The starting design is a nanobody against the ribonuclease VapC from Actinomycetes, and it lies across a mostly helical face of the target. In this document, structures and binding effects alike are computed, not measured. Numbering runs sequentially along each chain, with no antibody scheme.

Target: MTYLLDTNVLSETRKRNADPGVREWMSGTPLTAVHLSALTIGEVGRGITKVRTRGDGRQADVFAEWLDNVVETYADRIAPVTVDVARAWADQDLATRGSAVDQLIAATAKVHGWTVITRNTKDFEHTGVAVINPFTG

Starting design: QVQLQESGGGLVQAGGSLRLSCAVSGISISSSFLYWYRQAPGKQRELVAIIFDFGGTQYADSAKGRFTISRDNTKNTVYLQMDNLKPEDTAVYYCNALLRKRRYWGQGTQVTVSS

The two are predicted to dock like this:
């Protein structure tokens, strides 16, 4: 079984007091089964930019170092947005409720047959991908 | 000067247990991602376990359920508890820290599991 984390799940893993369900899911799941989207890296990076723009450069540096470690750790399991993904995105049901980034994450999972791990299962309705919410809170 | 020093390896019969330690000096491990890797003769080095800076863990499929990574930030030490050891676990085990885009490696400790 192979998984694709959305941005909210990845960001939760950074927290000192992360949701226990997310912690347990991560420790119970083999590292090689867990993938990230390049778009998720970008979304986290945009959040770091917002922190820096607010003038909190030290905190932004801490988050940037964490993100660098994530990229190094997941290196070969960071999925790009390919032509196949873009075509799968184009074929999605127009009733899909998520943002364009959520839609492309779903398309990525569809192309590879992966399960999306997310807090916001409603954002993935009508995408045709399997979804798990690991959060308990 | 950053140094990572593994200990706790040795010869053990199949089904046995070992606890590896990695004492770190020169950096604080509290902000590091910490790893155990292993390398069997003639094989590529493979990741065994990760403990993230805020305490989450992940394992290679071969280690899941048998190995436990942990850390003690006050002793600046990372551990690998290895239970139900198998001959295929025979390897040199290396600890590794990733901090500020630098990887720091230990010298390795030999684990040999006899049948």
């Amino acid at each position: 079984m192979t998984y694709l984390l959305d941005t909210n799940v990845l960001s939760e893993t950074r927290k000192r007091n992360a949701d226990p369900g997310v912690r347990e899911w991560m420790s119970g799941t083999p590292l090689t089964a867990v993938h990230l989207s390049a778009l998720t890296i970008g979304e986290v990076g945009r959040g770091i930019t917002k922190v820096r723009t607010r003038g909190d450069g030290r905190q932004a540096d801490v988050f940037a170092e964490w993100l660098d470690n994530v990229v190094e750790t997941y290196a070969d399991r960071i999925a790009p947005v390919t032509v196949d993904v873009a075509r799968a995105w184009a074929d999605q049901d127009l009733a899909t409720r998520g943002s364009a980034v959520d839609q492309l994450i779903a398309a990525t999972a569809k192309v590879h047959g992966w399960t999306v791990i997310t807090r916001n299962t409603k954002d993935f309705e009508h995408t045709g991908v399997a979804v798990i919410n690991p959060f308990t809170g | 000067q950053v140094q990572l020093q593994e200990s706790g390896g040795g010869l053990v019969q199949a089904g046995g247990s070992l606890r590896l330690s990695c004492a770190v000096s020169g950096i604080s491990i509290s902000s590091s991602f910490l790893y155990w890797y292993r390398q069997a003769p003639g094989k590529q080095r493979e990741l065994v376990a990760i403990i993230f800076d805020f305490g989450g863990t992940q394992y290679a499929d071969s280690a899941k359920g048998r190995f436990t990574i942990s850390r003690d930030n006050t002793k600046n030490t990372v551990y690998l508890q290895m239970d139900n050891l198998k001959p295929e676990d025979t390897a040199v085990y290396y600890c590794n820290a990733l901090l500020r885009k630098r990887r720091y490696w230990g010298q390795g400790t030999q684990v040999t599991v006899s049948s």

The binder's CDR2 reaches from target Arg14 to Leu31, making backbone hydrogen bonds to Arg23, Ser27 and Leu31, with nearby framework residues assisting. CDR1 rests on the target helix carrying Trp66, Asn69 and Thr73, and CDR3 meets that helix's acidic residues, Glu65, Asp68 and Glu72. Mutations always refer to the binder, and each design is compared with the template, meaning the best design so far.

The first design is R100K+K101R+R103Y, in CDR3. Arg100 touches target Glu65 and hydrogen-bonds to it through the backbone, Lys101 rests on Asp68, and Arg103 forms a salt bridge with Glu72. With these mutations, the binder ends up with worse predicted binding, so the template stays. No reliable pose emerges. Giving up the salt bridge could be responsible, but the mutations can't be separated.

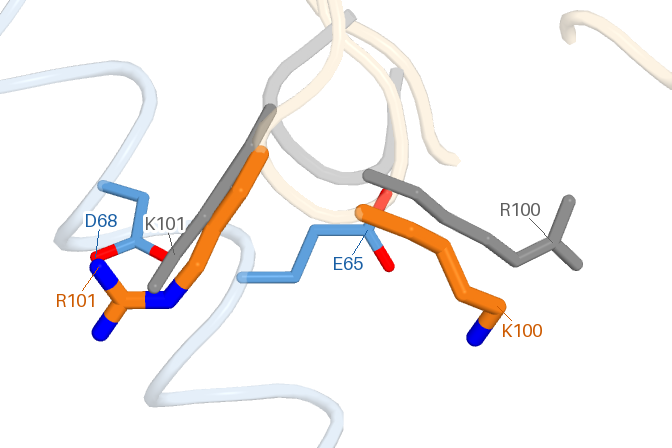
K101R and R100K near target Glu65 and Asp68, with old side chains in gray, new ones in orange and target residues in blue. Only one of the repeated predictions is pictured each time, with dashes for its possible hydrogen bonds; the text counts only contacts that most of the models share.

Next is L98R, replacing a CDR3 leucine that lies against target Asn69 and Glu72. My guess from the prediction is that it strengthens binding, and it joins the template. Arg98 still packs on Glu72 but adds a salt bridge to it, plus a hydrogen bond to Asn69. A long, positive side chain probably suits this acidic surface better than a purely hydrophobic one.

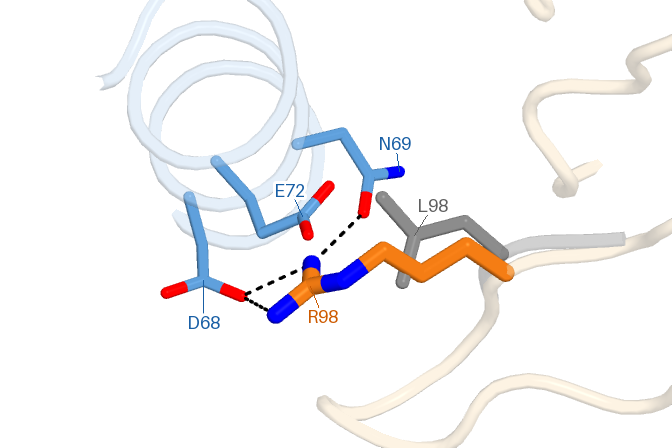
L98R with target Asp68, Asn69 and Glu72.

G55W changes a CDR2 glycine that only grazes target Arg23. Introduced into this binder, it is a large setback for predicted binding and is dropped. There is no trustworthy pose to inspect, though the indole may simply be too bulky for this part of the loop.

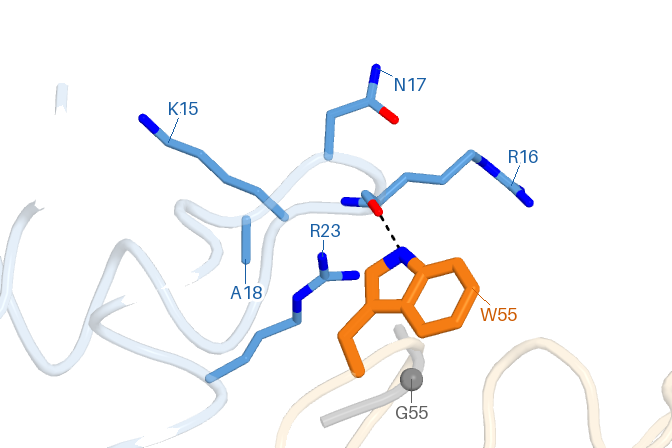
G55W with target Lys15 through Ala18 and Arg23.

Y59R replaces a tyrosine that leans on target Ser27 and pairs backbones with Leu31. As for this mutation, the binder is expected to bind about as well as before, so Tyr59 stays. Arg59 keeps the pairing and hydrogen-bonds to the Ser27 backbone, while binder Lys64 loses touch with target Gly28. The backbone pairing seems to matter more than the side chain.

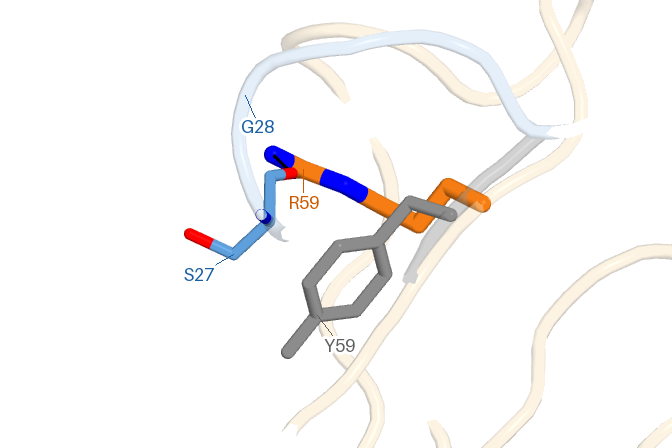
Y59R with target Ser27 and Gly28.

S32R+G56V+K101R spans all three CDRs. Ser32 has no stable contact, Gly56 brushes target Arg23, and Lys101 now only skims Glu65 and Asp68. Going by the prediction, my guess is that the combination greatly strengthens binding, and it becomes the template.

Val56 packs on target Thr13 and Met26, Arg101 forms a salt bridge with Asp68, and Arg32 finds no steady partner. Binder Phe52 also settles on Thr13 and Gly55 gains a backbone hydrogen bond to Arg23, although Phe54 leaves Arg14. Filling a partly hydrophobic gap and pairing charges are both plausible causes, but no single mutation can take the credit.

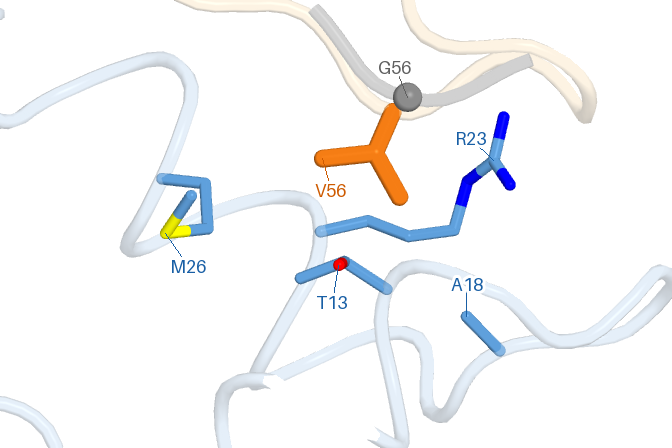
G56V with target Thr13, Ala18, Arg23 and Met26.

F52I replaces the CDR2 ring resting on target Thr13. Introduced into the template, it is a predicted setback and is not kept. Ile52 hardly reaches Thr13 or Trp66, and new contact between binder Asp53 and target Arg14 doesn't compensate. The shorter, branched side chain probably underfills the space.

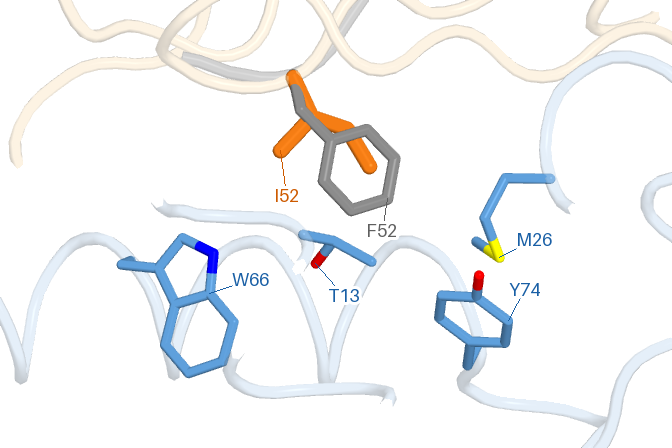
F52I with target Thr13, Met26, Trp66 and Tyr74.

V56Q changes the valine sitting on target Thr13 and Met26. Here the binder ends up binding far worse in the model, so valine stays. Gln56 keeps those contacts and adds hydrogen bonds to Ser27 and the Arg23 backbone, but binder Phe52 comes off Thr13. Burying an amide and disturbing the neighboring ring may cost more than the hydrogen bonds return.

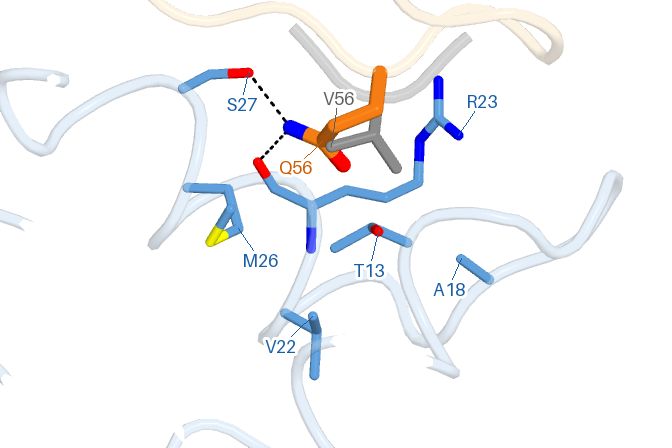
V56Q with target Thr13, Ala18, Val22, Arg23, Met26 and Ser27.

Q58L replaces a glutamine that packs on target Met26 and Leu31 and hydrogen-bonds to Tyr74. My guess, based on the model, is that it weakens binding, and the template is unchanged. Of those partners, Leu58 keeps only Met26, with smaller gains and losses elsewhere. This site appears to need both glutamine's reach and its polar tip, despite the hydrophobic neighbors.

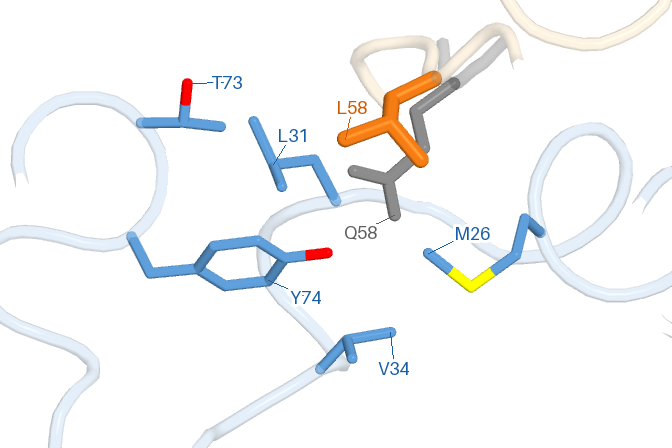
Q58L with target Met26, Leu31, Val34, Thr73 and Tyr74.

Y59F removes the hydroxyl from the tyrosine that contacts target Ser27 and the Leu31 backbone. Introduced into this binder, it is a neutral change for computed binding and is not carried forward. Phe59 preserves both contacts, suggesting that the hydroxyl contributes little. Binder Arg98 loses its hydrogen bond to target Asn69 at no evident cost.

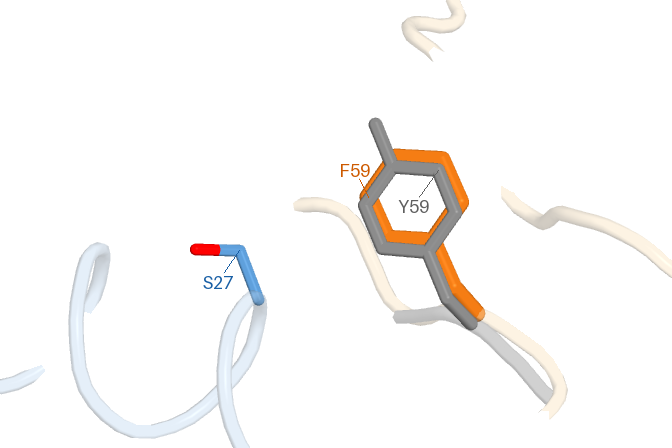
Y59F with target Ser27.

D53P replaces a CDR2 aspartate in only glancing contact with target Thr13, Arg14 and Trp66. With it, the binder ends up with better predicted binding, and this is the new template. Pro53 packs on Trp66, while binder Phe33 loses Val70 and Arg98 loses its hydrogen bond to Asn69. Proline rings sit well against aromatic faces, and stiffening the loop or removing a poorly paired charge may also help.

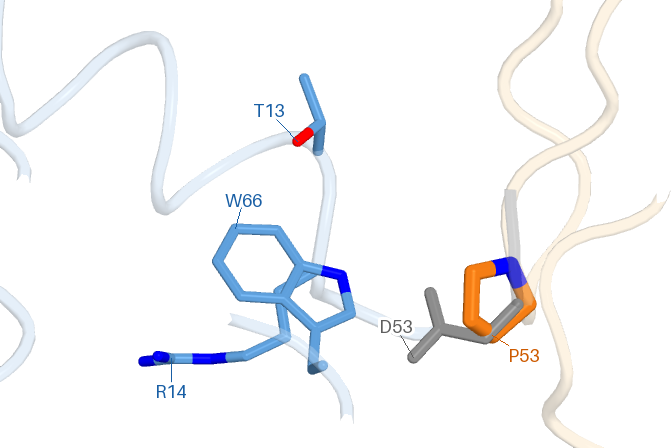
D53P with target Thr13, Arg14 and Trp66.

In I50L+G55N+T57L, Ile50 starts out against target Leu31, while Gly55 and Thr57 use their backbones to hydrogen-bond to Arg23 and Ser27, respectively. My guess from the modelling is that the set leaves binding essentially unchanged, so the template stays. All these contacts survive, and binder Phe52 also reaches target Met26. The likely explanation is that leucine resembles isoleucine and backbone bonds can tolerate a change of side chain.

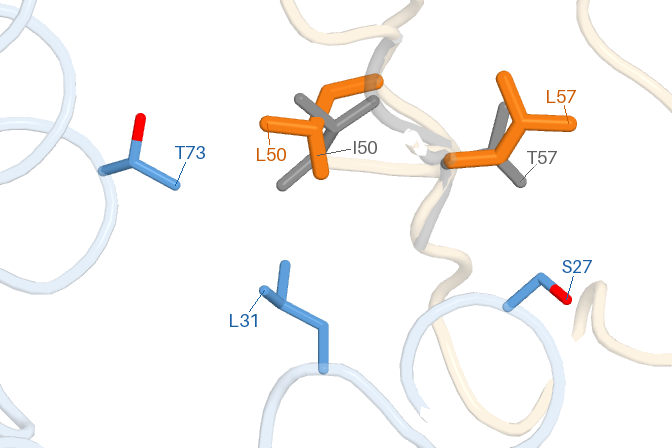
I50L and T57L with target Ser27, Leu31 and Thr73.

P53S+V56F+R100T changes the proline on target Trp66, the valine on Thr13 and Met26, and the arginine whose backbone bonds to Glu65. Introduced together, they are a major setback for predicted binding and are discarded. Ser53 scarcely meets Trp66, and Thr100 has no lasting contact. Phe56 spreads onto target Glu12, Ala18, Val22 and Arg23 as well, but binder Phe54 loses Lys15 and its bond to Arg23. The large ring may push the loop out of place, though any of the mutations could contribute.

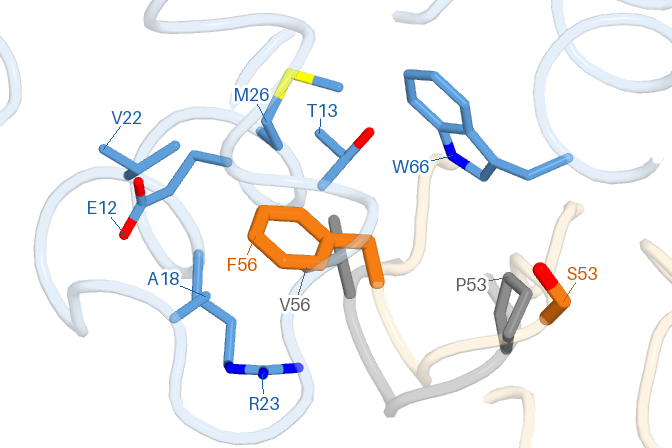
V56F and P53S with target Glu12, Thr13, Ala18, Val22, Arg23, Met26 and Trp66.

F33Y adds a hydroxyl to the CDR1 ring lying on target Trp66 and Asn69. As for this mutation, the binder is predicted to bind far worse, so Phe33 stays. Tyr33 keeps its packing and hydrogen-bonds to Trp66, and binder Arg32 gains a salt bridge to Glu65, but Pro53 loses Trp66. The hydroxyl may crowd a snug site, although the contacts don't fully explain so large a drop.

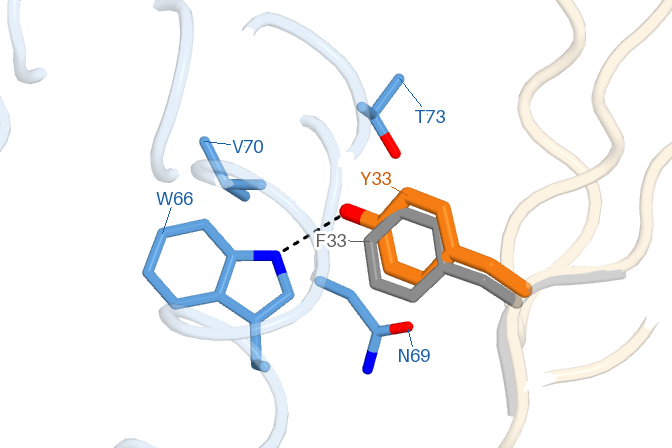
F33Y with target Trp66, Asn69, Val70 and Thr73.

F54W enlarges a ring that rests on target Lys15 and Arg16, at a position whose backbone bonds to Arg23. My guess is that binding stays about the same, as the model predicts, and phenylalanine is retained. Trp54 covers the same pair but lacks the backbone bond. Either aromatic can probably lie along these long, basic side chains.

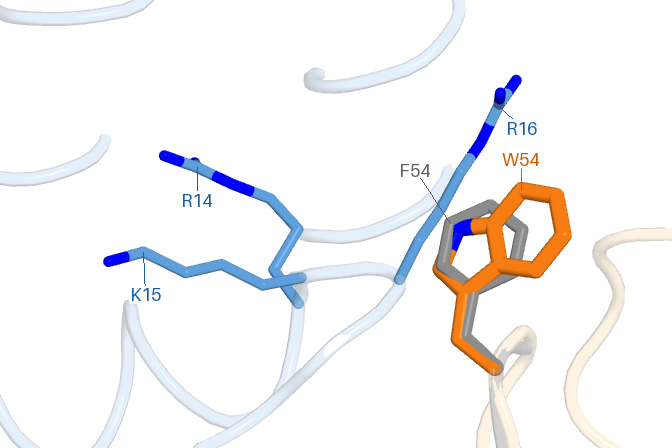
F54W with target Arg14, Lys15 and Arg16.

T57M changes the threonine that pairs backbones with target Ser27. Introduced into the template, it is neutral for predicted binding and is not adopted. Met57 makes the same bond, as Leu57 does, so the side chain appears to matter little.

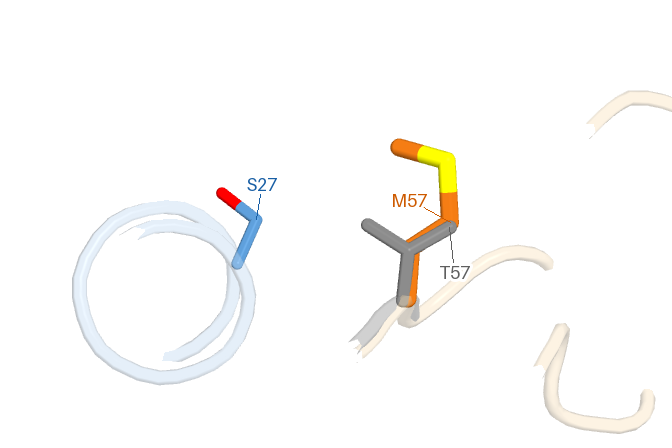
T57M with target Ser27.

The best design overall carries S32R+D53P+G56V+L98R+K101R. It has a confidently modelled interface and is predicted to bind far better than the start.

Final design: QVQLQESGGGLVQAGGSLRLSCAVSGISISSRFLYWYRQAPGKQRELVAIIFPFGVTQYADSAKGRFTISRDNTKNTVYLQMDNLKPEDTAVYYCNARLRRRRYWGQGTQVTVSS

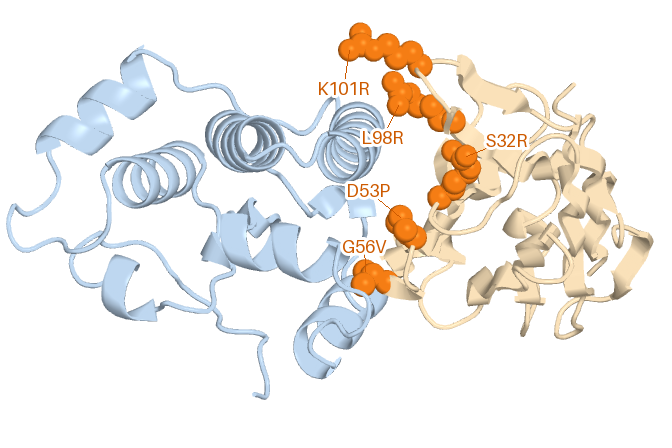
The final complex, with the target in pale blue, the binder in pale orange and side chains that differ from the start as orange spheres.

For this target, the predictions favor a closely fitted, mostly nonpolar center. On the binder, that means Phe33 and Pro53 against target Trp66, Phe52 against Thr13, and a compact Val56 between Thr13 and Met26. Beside these, they favor Gln58 reaching target Tyr74 and an aromatic at position 54 over Lys15 and Arg16. Binder positions 55, 57 and 59 work mainly through their backbones, and the latter two accept varied side chains.

Facing the acidic helix, the predictions favor positive charge, with binder Arg98 and Arg103 both pairing with target Glu72. The case for Arg32 and Arg101 is less clear, since neither holds a steady contact in the final model. They argue against great bulk at binder position 55 and probably 56, shrinking Phe52, making Gln58 hydrophobic, and adding polar groups at 33 or 56, even when those groups find hydrogen bonds.